Interviewer: How does a helix grip a surface made largely of loops, where greasy side chains sit among backbone groups that need hydrogen bonds?

Designer: It has to cover the former without stranding the latter. That is the problem this Ig-like domain-containing protein from an unclassified Erwinia poses for an 84-residue minibinder. All structures and outcomes here are computed, not measured, and real binding may differ.

Interviewer: The target sequence is: QVDDLEVAADGLSITGTGEPGASITVRDADGNVISLPGTVVGEDGNFTVSLNIPQTNGETLSVTQTDEAGNPSDPATVDAGDTTPPAQVDDLEVAADGLSITG

The starting binder, our first reference, is: SMAAAQAEMQRVMSTMRPKAIENPELMDEGMATLETLLDQMVANAPPAQKAQIRQEFEESVQSFINSIKKAAAKLKAAKKKKNQ

The two are predicted to dock like this:
């Protein structure tokens, strides 16, 4: 029911179109909610929903809109880009490196 | 505004995640900040939406925590494979 889905290159937001006033929920392939609360489709029909975890490994994401009465739409799917490889971890080299990510 | 609170919540989560993957005890300080942002979101929402926003926050934070546990387990498993 939502349309025009596009995952940002950094994997931290999804844009699309839907019914003005509907709440947007994004789930990962395991069914976990990964969207931040409070995203409502704008009066122009556009939304931008922020995600709690970067989606940069080609993940398939499911987007639903729920009207104010609590009726969820059928989900629409969109794939995240595969734009950020996982950090390489080598036990001998990485001793304490997890906090040094530039960004 | 709602959008500003969402952006800040996302920024806090992005900062917390790599630290908490390596050291779960660091989660506590970030959680207090997220709860403060939730309070701002709820305060700005119509009364009818407050429960929904709290529920969505709880679900989103639970998935955030689960993702961290999953990534930490992957990191631990990767270290085991290198030790074999």
């Amino acid at each position: 029911q939502v349309d025009d889905l596009e995952v940002a290159a950094d994997g931290l937001s999804i844009t699309g179109t839907g019914e003005p006033g509907a709440s947007i929920t994004v789930r990962d392939a395991d069914g976990n909610v990964i969207s931040l609360p409070g995203t409502v489709v704008g009066e122009d029909g556009n939304f931008t929903v922020s995600l709690n975890i970067p989606q940069t490994n080609g993940e398939t994401l499911s987007v639903t809109q729920t009207d104010e009465a609590g009726n969820p739409s059928d989900p629409a799917t969109v794939d995240a880009g595969d734009t950020t490889p996982p950090a390489q971890v080598d036990d001998l080299e990485v001793a304490a490196d997890g906090l040094s990510i530039t960004g | 505004s709602m959008a500003a609170a969402q952006a800040e919540m996302q920024r806090v989560m992005s900062t917390m995640r790599p630290k908490a993957i390596e050291n779960p005890e660091l989660m506590d300080e970030g959680m207090a900040t997220l709860e403060t942002l939730l309070d701002q979101m709820v305060a700005n929402a119509p009364p009818a939406q407050k429960a929904q926003i709290r529920q969505e926050f709880e679900e989103s934070v639970q998935s955030f925590i689960n993702s961290i546990k999953k990534a930490a387990a992957k990191l631990k498993a990767a270290k085991k494979k290198k030790n074999q």

Its first and third helices face the target. What happens with Gln6His and Gln10Lys, both in helix 1?

Designer: Gln6 hydrogen-bonds to the target's Thr39 and Pro37 backbone, while Gln10 bonds to the backbone of Leu12 and Leu51. Predicted affinity decreases. His6 keeps only the Thr39 bond, and Lys10 rests against Leu36 and Ser50. Losing those backbone bonds probably hurts, though either change could be responsible.

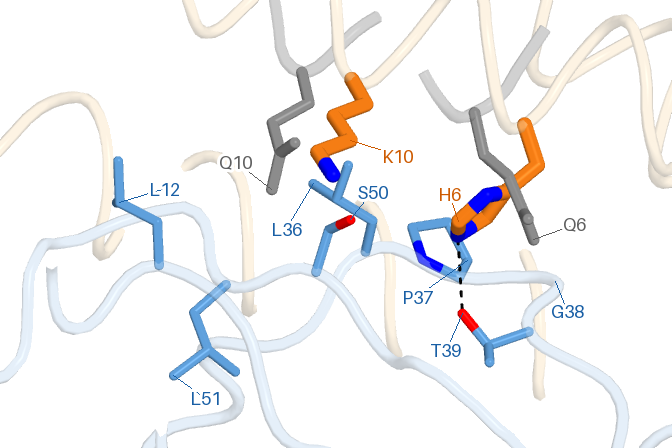
Gln6His and Gln10Lys near the target's Leu12, Pro37, Thr39 and Leu51, with old side chains gray, new ones orange and target residues blue. These views use one predicted model apiece and draw its polar contacts as dashes; the text counts only contacts that most of the models share.

Interviewer: What about Arg17Trp with Ser60Tyr?

Designer: Arg17 grazes the target's Ile53; Ser60, in helix 3, hydrogen-bonds to Asn52 and the Ser35 backbone. The pair gives lower predicted affinity. Tyr60 spreads over the target's loop without those bonds, and Trp17 reaches its Leu99. The binder shifts and its Gln10 loses both backbone bonds, suggesting that the added bulk displaces it.

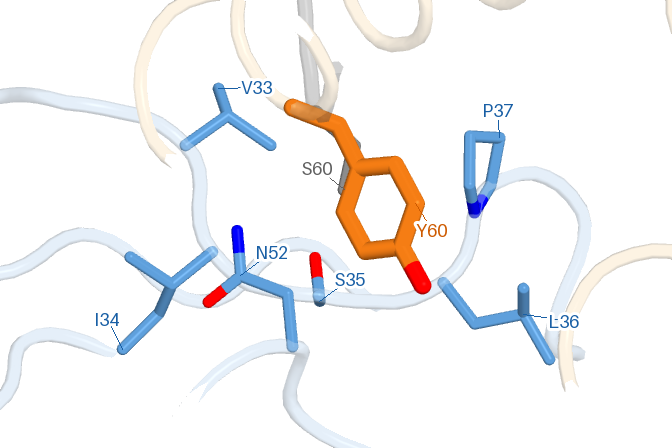
Ser60Tyr beside the target's Ser35, Pro37 and Asn52.

Interviewer: And Glu56Phe with Phe64Val, in helix 3?

Designer: Glu56 lies against the target's Pro37 and bonds to the Gly38 backbone; Phe64 covers the target's Ile53. Predicted affinity is lower. Phe56 keeps only the Pro37 contact, Val64 touches Asn52 and Ile53, and the binder's Ser63 loses its bond to Asn52. Either fewer hydrogen bonds or the missing ring at 64 could explain it.

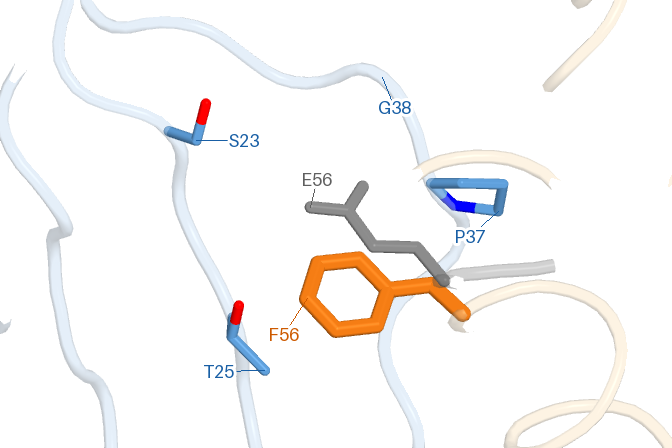
Glu56Phe near the target's Thr25, Pro37 and Gly38.

Interviewer: How do Gln6Met and Arg17Val fare?

Designer: Gln6 bonds to the target's Pro37 and Thr39, while Arg17 hardly reaches its Ile53. Here predicted affinity decreases. Met6 lies against Gly38 and Thr39 without hydrogen bonds, Val17 meets Gly98, and the binder moves. Both trials replacing Arg17 shift the pose, so it may matter more than its faint contact suggests.

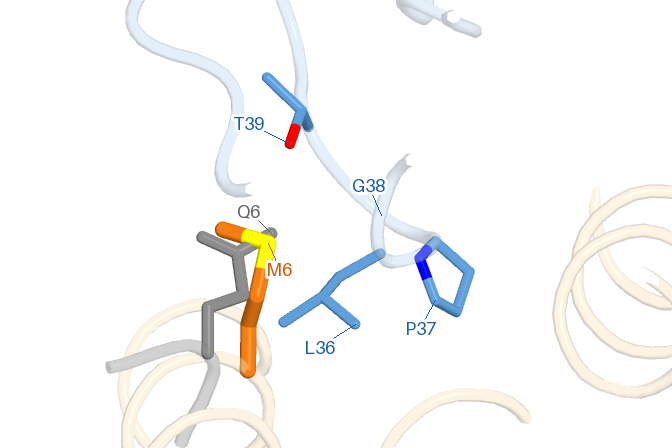
Gln6Met beside the target's Pro37, Gly38 and Thr39.

Interviewer: What does Ser63Thr do alone?

Designer: Ser63 hydrogen-bonds to the target's Asn52 and Val33 backbone. Predicted affinity is about the same, so the reference stays. Thr63 retains the Val33 bond and trades the other for contact with Asn32, apparently an even exchange.

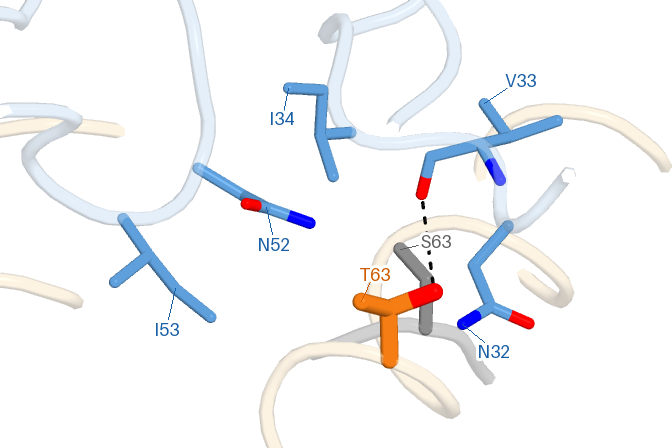
Ser63Thr among the target's Asn32, Val33 and Asn52.

Interviewer: Suppose the changes are Glu56Leu and Phe64Thr.

Designer: Glu56 contacts the target's Pro37 and Gly38, and Phe64 its Ile53. This combination has lower predicted affinity. Leu56 keeps only Pro37; Thr64 leaves Ile53 and bonds to Asn52, which the binder's Ser63 releases. Again, an oily residue at 56 and a smaller one at 64 arrive together, so their effects cannot be separated.

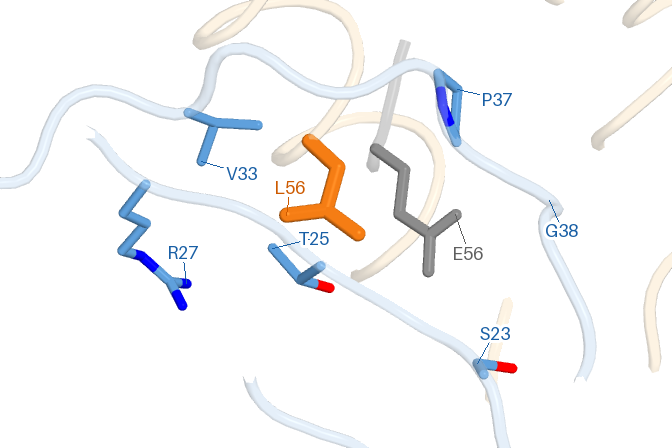
Glu56Leu near the target's Thr25, Pro37 and Gly38.

Interviewer: What of Lys19Glu with Met41Ile?

Designer: Lys19, in helix 1, has no lasting target contact, and Met41, in helix 2, only brushes the target's Pro37. Predicted affinity decreases. Their replacements touch no more than they did, yet the binder's Glu56 loses Pro37 and Gly38. The effect may be indirect; the contacts don't reveal its cause.

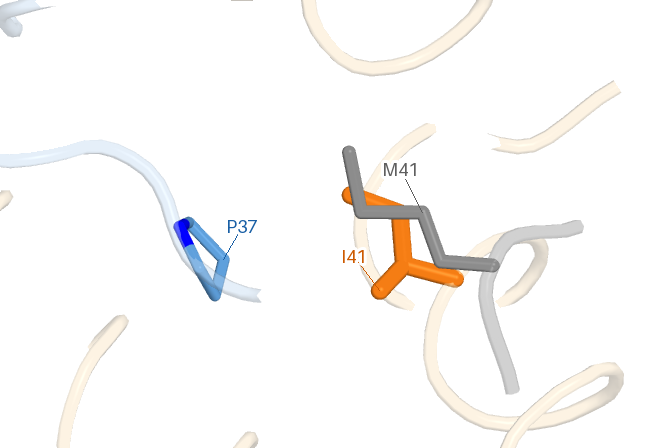
Met41Ile near the target's Pro37.

Interviewer: And two histidines, Gln6His and Glu56His?

Designer: The original residues both engage the target's loop from Pro37 to Thr39. Predicted affinity is essentially unchanged, and neither change is kept. His6 touches Leu36 and bonds to the Pro37 backbone; His56 bonds to Ser35 and nestles against Thr25, Leu36 and Pro37. Those gains may be offset by hydrogen bonds lost at the binder's Gln52 and Ser63.

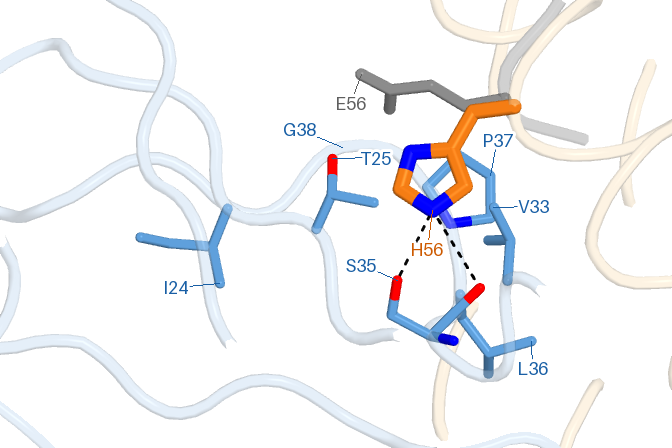
Glu56His beside the target's Thr25, Ser35, Leu36 and Pro37.

Interviewer: How about Gln6Ile with Gln49His?

Designer: Gln6 has its bonds to the target's Pro37 and Thr39, while Gln49, in helix 3, makes no consistent contact. Predicted affinity increases, and this becomes the reference. Ile6 sits against Leu36 and Gly38, and the binder's Gln10 also gains Leu36. His49 only skims the target's Glu68. Covering the leucine plausibly outweighs the lost hydrogen bonds, though this trial cannot divide the credit.

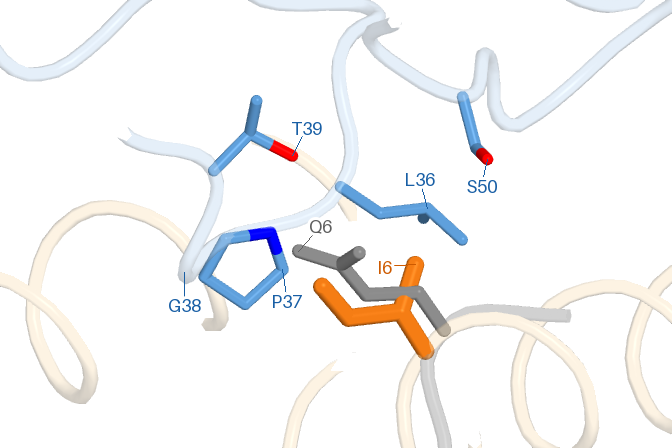
Gln6Ile beside the target's Leu36, Gly38 and Thr39.

Interviewer: What comes of Ile53Leu and Ser63Leu?

Designer: The binder's Ile53, in helix 3, rests on the target's Pro37, and Ser63 bonds to Val33 and Asn52. Predicted affinity is much lower. Leu53 still touches Pro37, while Leu63 meets the target's Ile34 and Ile53 but forms neither bond. Since threonine was tolerated at 63, losing the hydroxyl is a likely cause, although the altered shape at 53 may contribute.

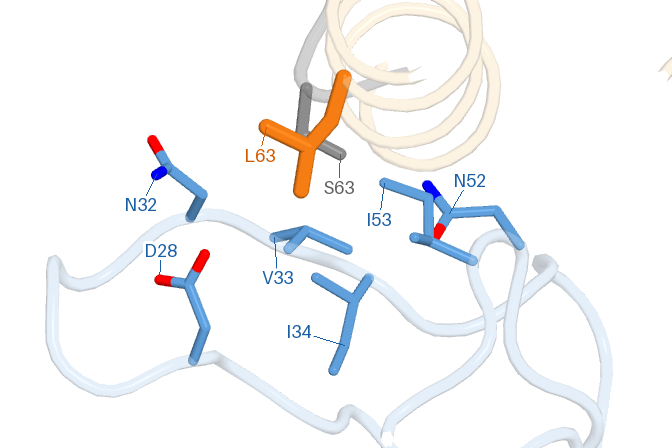
Ser63Leu among the target's Val33, Ile34, Asn52 and Ile53.

Interviewer: And Ser60Thr by itself?

Designer: Ser60 bonds to the target's Ser35 backbone, and to Asn52 through both its side chain and its backbone. Predicted affinity is higher, making this the new reference. Thr60 preserves all of that and adds contact with Val33. Its extra methyl seems to supply packing while the hydroxyl stays in place, something the much larger tyrosine did not manage.

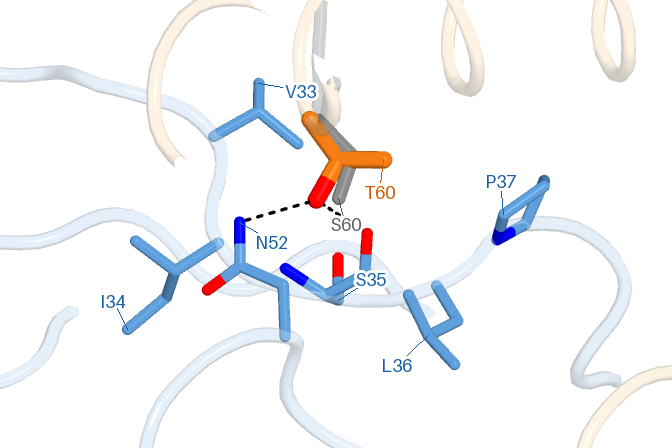
Ser60Thr among the target's Val33, Ser35 and Asn52.

Interviewer: What if Glu56Asp shortens that side chain?

Designer: In the current reference, Glu56 bonds to the target's Thr25 and leans on Pro37. Predicted affinity holds about level, so glutamate stays. Asp56 makes the same contacts, suggesting that either length can bring a carboxylate within reach.

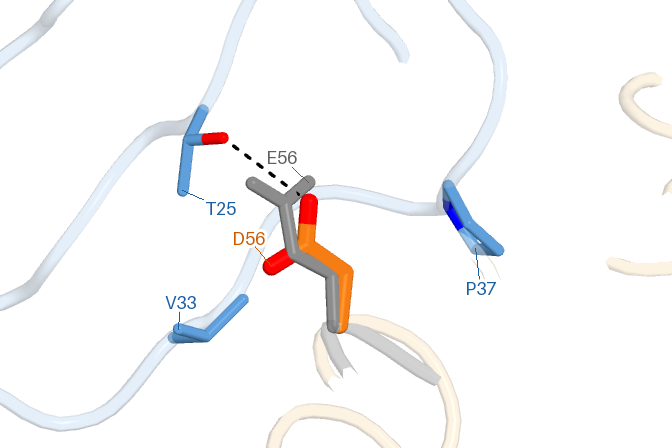
Glu56Asp near the target's Thr25 and Pro37, with the old binder laid onto the new pose.

Interviewer: How does Ile6Asn compare?

Designer: Ile6 lies against the target's Leu36 and Gly38. With asparagine, predicted affinity decreases. Asn6 keeps Leu36 and bonds to the Pro37 backbone but loses Gly38, and the binder's Glu56 lets go of Thr25. This single change suggests that isoleucine's packing is worth more here than a hydrogen bond.

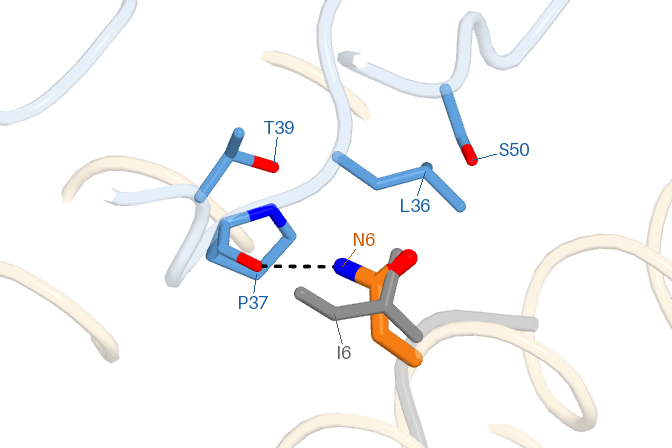
Ile6Asn near the target's Leu36 and Pro37, with the old binder laid onto the new pose.

Interviewer: What about Gln10Val with Ile53Tyr?

Designer: Gln10 bonds to the target's Leu12 and Leu51 backbone and touches Leu36; the binder's Ile53 sits on Pro37. Predicted affinity decreases sharply. Val10 retains only Leu36, Tyr53 covers Pro37 and Gly38, and the binder's Ser63 loses its Val33 bond. Valine cannot replace the amide's hydrogen bonds, which probably matters, but both trials altering position 53 fare badly too.

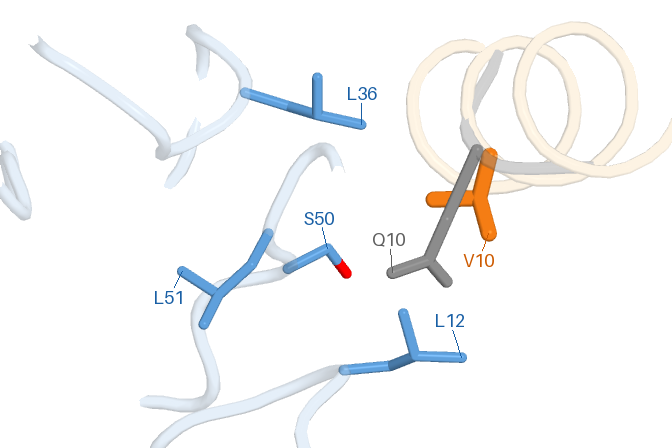
Gln10Val among the target's Leu12, Leu36 and Leu51.

Interviewer: And Met13Gly with Phe57Trp?

Designer: Met13, in helix 1, reaches the target's Leu36 and Asn52, while Phe57, in helix 3, is only just in touch with Pro37. The result is a far lower predicted affinity. Gly13 has no stable contact, and Trp57 remains marginal. Glycine likely leaves a gap and weakens the helix, although tryptophan could also crowd the binder's own packing.

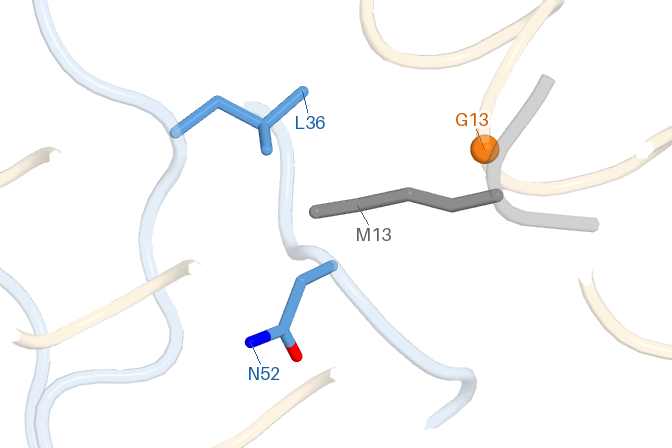
Met13Gly near the target's Leu36 and Asn52.

Interviewer: What happens with Ile6Val and Glu59Ser?

Designer: Ile6 spans the target's Leu36 and Gly38, and Glu59, in helix 3, lies on Val33. Predicted affinity is lower. Val6 reaches only Leu36, while Ser59 still touches Val33. Both side chains are shorter, so either may cover the loop less well.

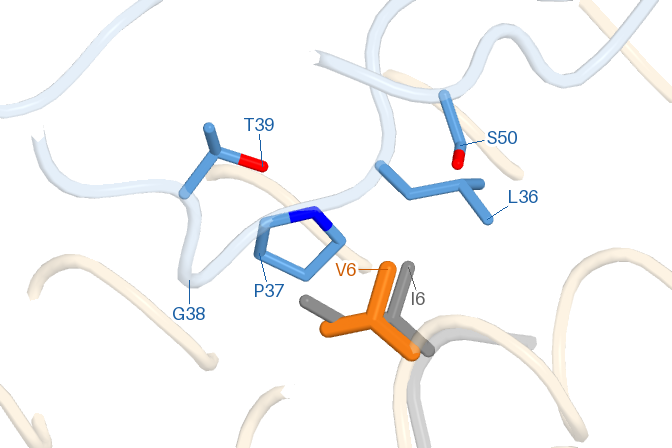
Ile6Val beside the target's Leu36 and Gly38.

Interviewer: And Asn44Ser with Ser67His?

Designer: Asn44, in helix 2, has no regular contact with the target; Ser67, in helix 3, touches the target's Ile53. Predicted affinity increases, and both changes enter the reference. Ser44 stays clear of the target, His67 rests on that same isoleucine, and the binder's own Ile53 gains Gly38. The ring may cover more nonpolar surface, but neither change is tested alone.

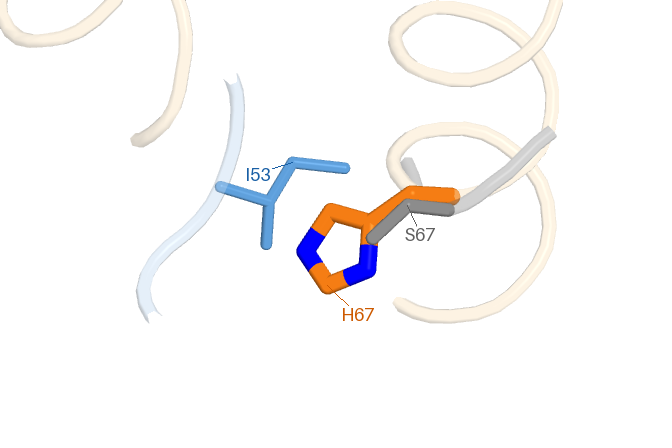
Ser67His beside the target's Ile53.

Interviewer: Which design is best overall?

Designer: That one, carrying Gln6Ile, Asn44Ser, Gln49His, Ser60Thr and Ser67His. Its predicted affinity is much higher than the starting binder's, and its interface is modelled with confidence.

Its sequence is: SMAAAIAEMQRVMSTMRPKAIENPELMDEGMATLETLLDQMVASAPPAHKAQIRQEFEETVQSFINHIKKAAAKLKAAKKKKNQ

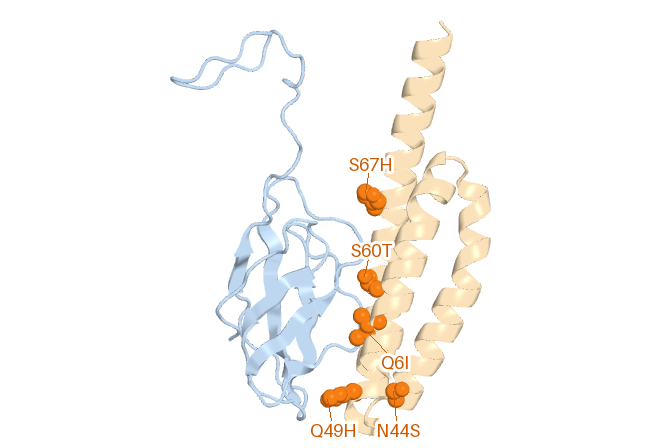
The final complex, with the target pale blue, the binder pale orange and side chains that differ from the start as orange spheres.

Interviewer: So what does this target want from a binder?

Designer: The predictions favor nonpolar cover over its loop from Leu36 to Gly38, supplied by the binder's Met2, Ile6, Met9, Met13 and Ile53. Around that patch they favor polar anchors: Gln10 for the target's Leu12 and Leu51 backbone, Thr60 for Ser35 and Asn52, and serine or threonine at 63 for the Val33 backbone. Binder position 56 accepts glutamate or aspartate facing Thr25, and perhaps histidine. The best design also keeps Phe64 and places His67 against the target's Ile53.

They disfavor asparagine at binder position 6 and, judging only from paired changes, replacing Gln10, Arg17 or Ile53, shrinking Met13 or Phe64, and putting a bulky residue at 60 or a purely nonpolar one at 56 or 63. The clearest predicted gain comes from adding a little packing while keeping the existing hydrogen bonds.